Researcher: What is the target, and where does the binder sit?

Modeller: It is a DUF2778 domain-containing protein from Burkholderiales, possibly just one domain of it. The site is mostly loops, with a few strand residues. All structures and outcomes here are computed, and none comes from an experiment.

Researcher: The target's sequence is MPWEYSQRSGQLRFNGENVATAYSGTGAGRNNPDMEAHSNVGPIPRGQYRIGFARDTATYGPHVMSLAPVGNTGRGRTAFLVHGDNTRHDAPQGCIILPRNARNSMSSSHDTTLNVVE

The starting design, a 90-residue minibinder, is MSKLQKLLKKFDKQVAKLDFKAMKKTQKKLLKVASKDKADAEELAKHMIKGLQKIAEDSQKLDEEDRKAYNKLYDFQLNFSFALDEARNQ

Predicted starting complex, target first:
Amino acid sequence: MPWEYSQRSGQLRFNGENVATAYSGTGAGRNNPDMEAHSNVGPIPRGQYRIGFARDTATYGPHVMSLAPVGNTGRGRTAFLVHGDNTRHDAPQGCIILPRNARNSMSSSHDTTLNVVE
Amino acid sequence: MSKLQKLLKKFDKQVAKLDFKAMKKTQKKLLKVASKDKADAEELAKHMIKGLQKIAEDSQKLDEEDRKAYNKLYDFQLNFSFALDEARNQ
Repeated sequence: MPWEYSQRSGQLRFNGENVATAYSGTGAGRNNPDMEAHSNVGPIPRGQYRIGFARDTATYGPHVMSLAPVGNTGRGRTAFLVHGDNTRHDAPQGCIILPRNARNSMSSSHDTTLNVVE
Repeated sequence: MSKLQKLLKKFDKQVAKLDFKAMKKTQKKLLKVASKDKADAEELAKHMIKGLQKIAEDSQKLDEEDRKAYNKLYDFQLNFSFALDEARNQ
């Protein structure tokens, strides 16, 4: 079963079970499906993404996974990540902010499909 | 061969050599070309997605020291992809 992320609740689920509470977006766009088309504010757009291998990064911290849009997913954007939180507690670029234990679970699973829903 | 395609060939050679100085210079030129043409921007975006996937995949085959260099390359490509997305949505 694929991974599922709800824009509104911030809930990350796997095999129908809640794994963690995350967030995406900033300000009025944080976890707000109505603003998914507002780049730099809204959450990760609805659709299907392919979860990449985890890598440590200088800019985005440790254990970062790319989310590659499948088909017309992404509202014309292509750069989406799962990464850890920051001191501002925001995700203006529409990445999913997820704690390390959940990132470990996601990167170690055999399922590389993420469905983003309302 | 288009200006975009010539620059991408140059960029890909620079990536293979991990020449970050040259990559930064070519990135600026690529972003300028993509800002003037939606089709070029779309082609560049698709190229970057494939590049990120390849970097992550290739780094799995490397020892730890070489993998650290590829993590720096991955970080560069992520920042490039975000810069392109911003340029496309302006």

How do they meet?

Modeller: Through binder helices 3 and 4. Helix 3 lies against the target's F53, R55 and T78, while helix 4 runs from target R55 past Y60 to the G76–A79 loop.

Researcher: The first trial swaps binder residues with S81F and D85E, both in helix 4. What happens?

Modeller: It ranks far lower than the start. Binder S81 only grazes target A79, while D85 rests against target R77 and hydrogen-bonds to T78 and A79. The variant cannot be placed reliably. A longer acid may misalign those bonds, or phenylalanine may crowd the loop.

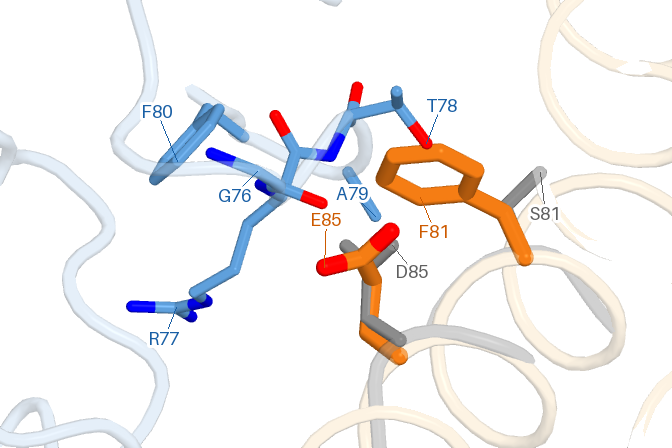
S81F and D85E overlaid on the earlier pose near target G76–F80, with old side chains gray, new ones orange and target residues blue. In every panel, a dashed line is a polar contact in that particular model; the text follows the consensus of the predictions, so the two can differ.

Researcher: What about F82Q with E86S?

Modeller: The calculation heavily disfavors them. Binder F82 nestles among target Y60, A79, L81, Q93 and C95, whereas E86 just brushes target N40. No dependable pose emerges, plausibly because polar glutamine cannot replace the ring in that largely hydrophobic pocket.

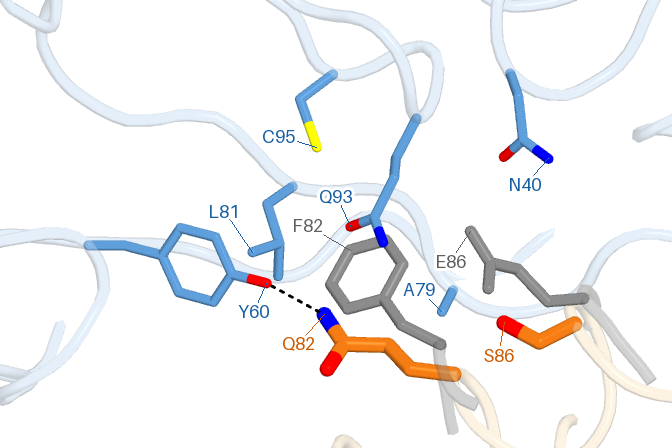
F82Q and E86S with target N40, Y60, A79, L81, Q93 and C95.

Researcher: And Q60E in helix 3, with S81M?

Modeller: Predicted binding is much stronger, making this the best design so far. Binder E60 keeps glutamine's contact with target F53 and adds a salt bridge to target R55. Binder M81 settles against target A79, which serine hardly reached. Both the charge pairing and the extra nonpolar contact could contribute.

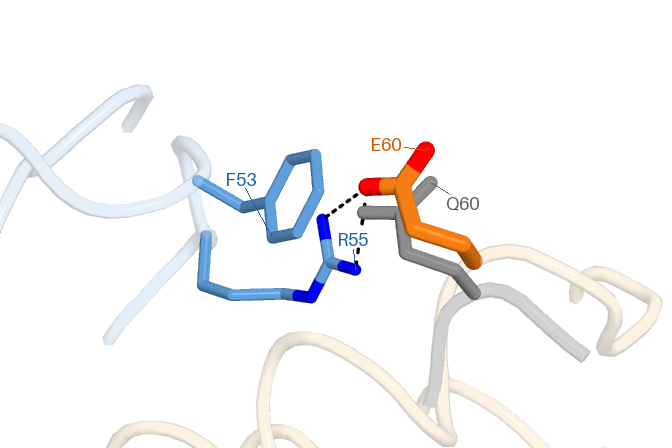
Q60E beside target F53 and R55.

Researcher: On that design, what do Q53H and Y74F do?

Modeller: They score above it, and both carry forward. Binder Q53 only skimmed target A68, but histidine lies against G52, S66 and A68 and hydrogen-bonds to S66. Binder F74 keeps tyrosine's contacts with target R55 and T57. Although binder A56 and S59 lose hydrogen bonds to R55, the closer fit along the strands may compensate.

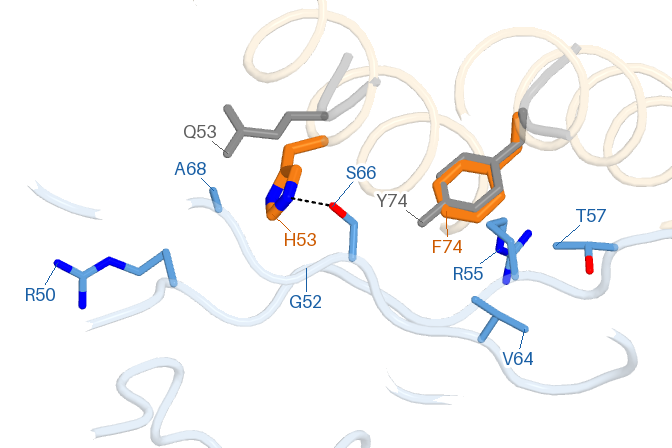
Q53H and Y74F with target G52, R55, T57, S66 and A68.

Researcher: How about E57D and E86A?

Modeller: The pair ranks lower than the best design so far. Binder residue 57 still touches target F53, while 86 loses its faint contact with N40. Binder H53, A56 and R88 give up contacts with target G52, F53 and T78 respectively, which may outweigh the bonds gained elsewhere.

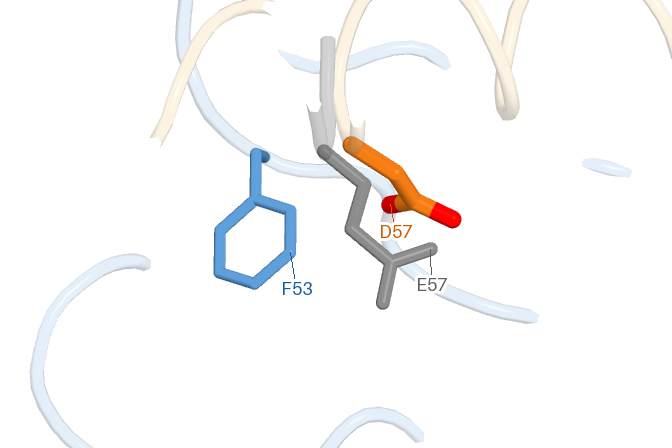
E57D beside target F53.

Researcher: What comes of F76S and A87V in helix 4?

Modeller: They are computed to be favorable and join the best design so far. Neither binder position touches the target consistently, before or after, so the contacts don't explain the gain.

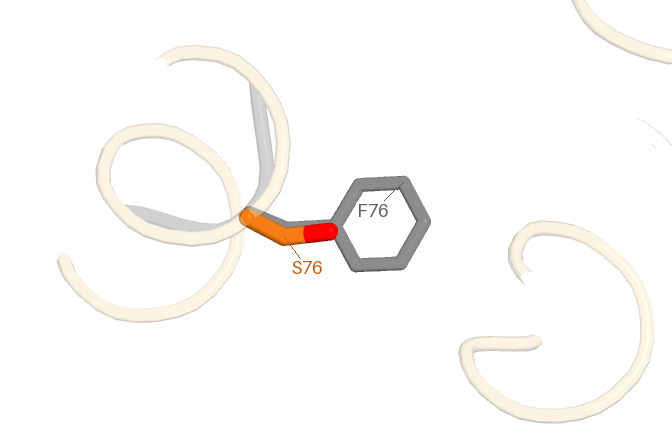
F76S, with no target residue near enough to draw.

Researcher: And N71S with N89S, in the same helix?

Modeller: This variant scores far below the best design so far. Binder residue 71 trades contact with target D56 for a hydrogen bond to R55, and 89 loses its bond to target S39. Binder E60's salt bridge and D75's bonds to target T59 also vanish. The new bonds appear to be poor replacements.

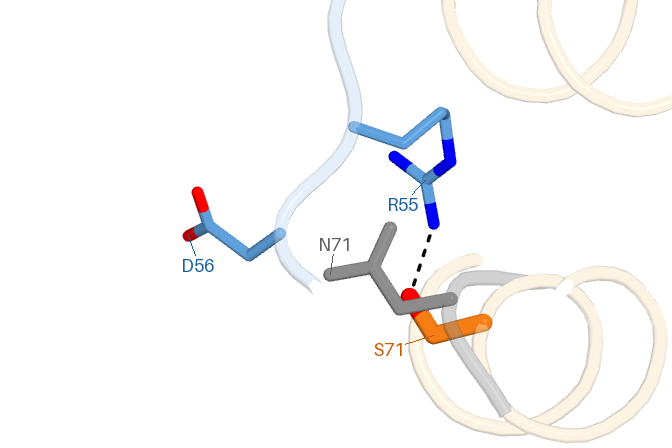
N71S near target R55 and D56.

Researcher: What if the swaps are E57L and R67E?

Modeller: Predicted binding is weaker. Binder L57 still meets target F53, and E67 replaces a like-charge encounter with target R55 with a salt bridge and a backbone hydrogen bond. However, binder H53 leaves target S66 and I49 leaves A68. Better charge matching may not repay the lost strand contacts.

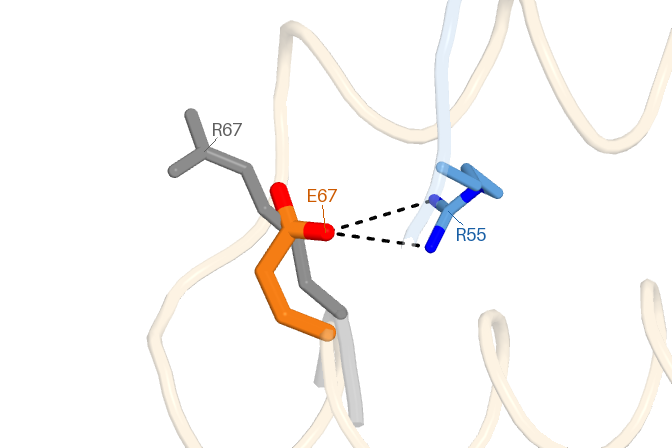
R67E beside target R55.

Researcher: How do E86K and R88Y fare?

Modeller: They are disfavored by the calculation. Binder R88 hydrogen-bonds to target T78 and the backbone of G76, but tyrosine makes no lasting contact, perhaps lacking arginine's flexible reach. Binder K86 loses the light touch on target N40, and I49 slips off T78.

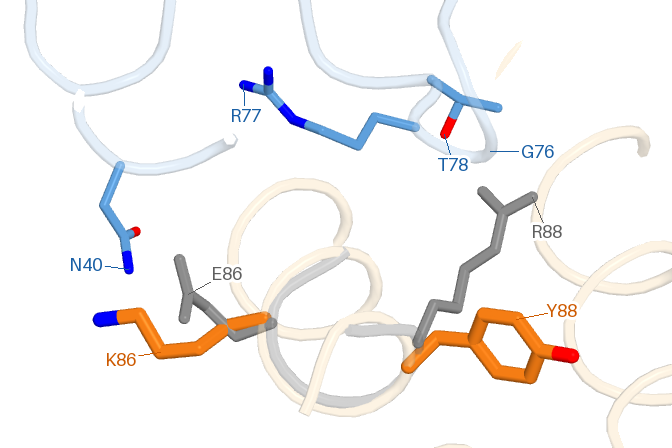
E86K and R88Y with target N40, G76, R77 and T78.

Researcher: What about E60H and F82Y?

Modeller: The design ranks much lower. Binder H60 stays against target F53 without the salt bridge to R55. Binder Y82 keeps target Y60, A79 and Q93 but loses L81 and C95, suggesting its hydroxyl suits the pocket poorly. Binder D75 also lets go of target T59.

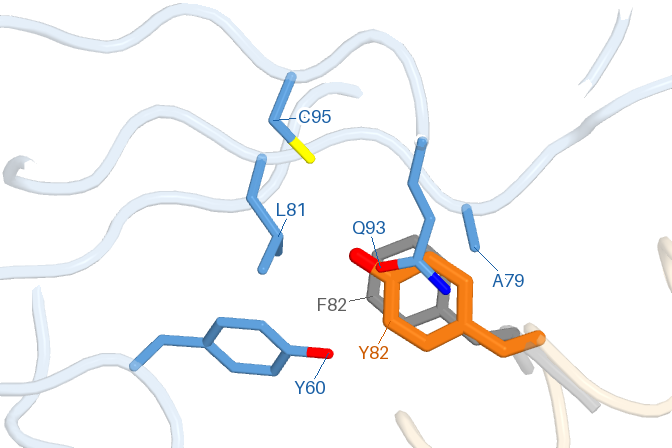
F82Y among target Y60, A79, L81, Q93 and C95.

Researcher: And lysines, E60K and D85K?

Modeller: These are computed to be highly unfavorable. Binder E60 pairs with target R55, and D85 accepts backbone hydrogen bonds from target T78 and A79 beside R77. The variant's placement is uncertain, but lysine cannot accept such bonds, and both swaps would put positive charge near an arginine.

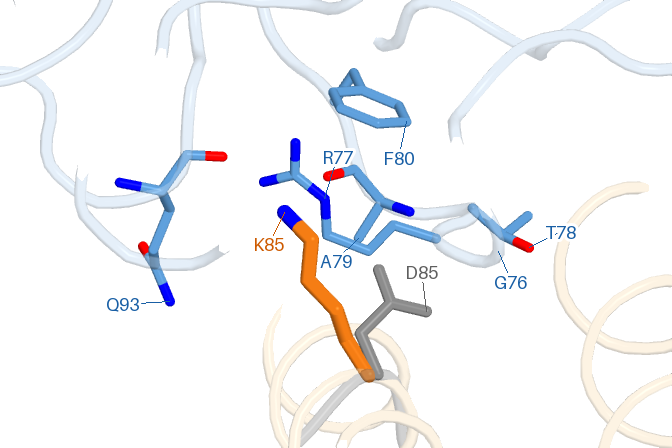
D85K overlaid on the earlier pose near target G76–F80 and Q93.

Researcher: How does helix 3 take A45V and S59E?

Modeller: Predicted binding is far weaker. Binder V45 keeps alanine's contact with target T78. Binder S59 simply rested on target R55, whereas glutamate forms a salt bridge with it and touches F53. Yet binder H53 again loses S66 and I49 loses A68, so the larger side chains may nudge the helix off the strands.

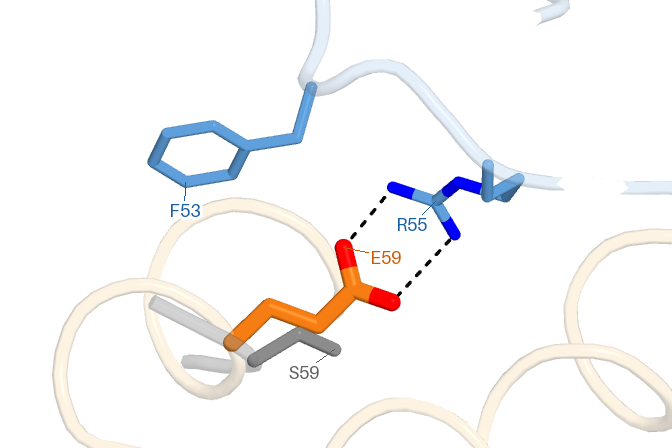
S59E near target F53 and R55, with the old binder overlaid on the new pose.

Researcher: What happens with H53Q and D75R?

Modeller: It falls far below the best design so far in the ranking. Binder H53 bonds to target S66, and D75 to both the side chain and backbone of target T59. The variant finds no trustworthy pose. Earlier designs docked with Q53, so suspicion falls on the bulky, oppositely charged R75.

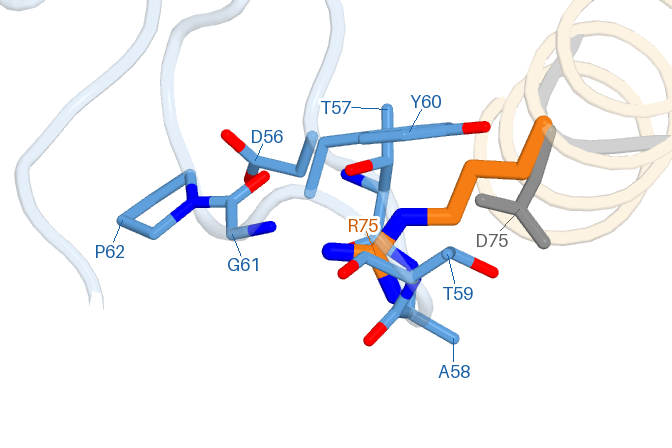
D75R overlaid on the earlier pose along target D56–P62.

Researcher: And L52S in helix 3, with F82R?

Modeller: The calculation strongly disfavors them. Binder residue 52 leaves target S66 and only grazes A68. Binder R82 hydrogen-bonds to target Y60 and Q93 but abandons L81 and C95, and the whole binder shifts. Polar bonds seem not to substitute for nonpolar packing here.

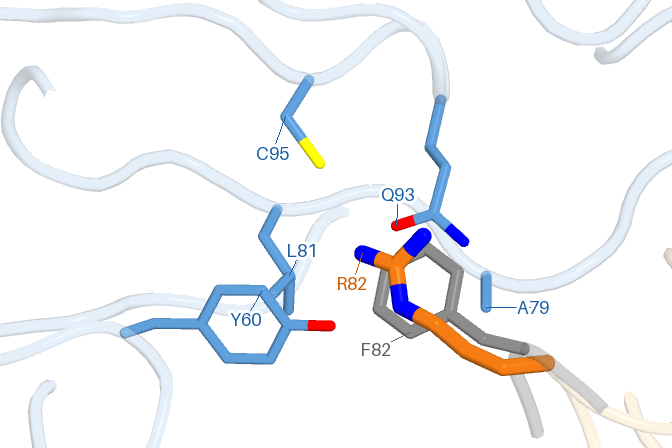
F82R with target Y60, A79, L81, Q93 and C95.

Researcher: What do A56V and R88Q give?

Modeller: A much lower rank. Binder A56 sits against target F53 and R55, and R88 bonds to G76 and T78. With no credible pose, I can only infer that branched valine is too bulky or glutamine too short.

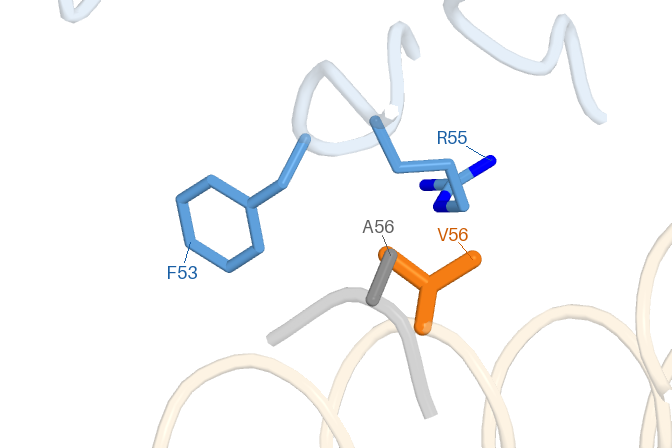
A56V beside target F53 and R55.

Researcher: How about F74Q and F82L?

Modeller: They score well below the best design so far. Binder F74 covers target R55 and T57, and F82 fills the pocket by Y60. The variant cannot be docked with confidence, possibly because neither replacement offers a broad, flat ring.

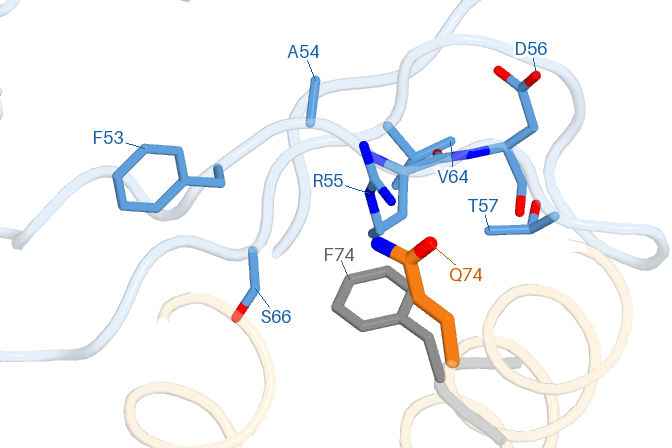
F74Q overlaid on the earlier pose near target F53–T57, V64 and S66.

Researcher: Which design is best overall?

Modeller: The one carrying Q53H, Q60E, Y74F, F76S, S81M and A87V. It ranks far higher than the start, with a confidently predicted interface. Its sequence is MSKLQKLLKKFDKQVAKLDFKAMKKTQKKLLKVASKDKADAEELAKHMIKGLHKIAEDSEKLDEEDRKAYNKLFDSQLNFMFALDEVRNQ

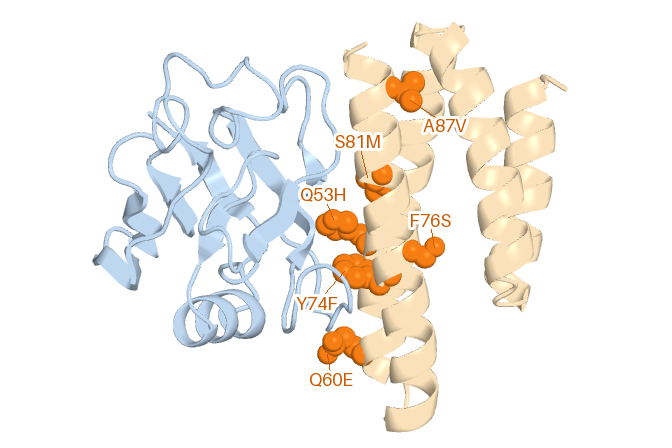
The final complex, with the target pale blue, the binder pale orange and side chains that differ from the start as orange spheres.

Researcher: So what does this target want from a binder?

Modeller: Swaps came in pairs, so individual roles are inferences. In binder helix 4, the predictions favor F82 in the pocket by target Y60 and L81, an aromatic ring at 74 over R55 and T57, and methionine at 81 against A79. They favor short acids at 75 and 85, facing the backbone of target T59 and T78–A79, with R88 reaching G76 and the asparagines at 71 and 89 retained.

In binder helix 3, they favor nonpolar I49 and L52 with H53 along target S66 and A68, small residues at 56 and 59, and E60 paired with target R55. They disfavor replacing F82, putting positive charge at 60, 75 or 85, and gaining further salt bridges to R55 at the expense of the strand contacts.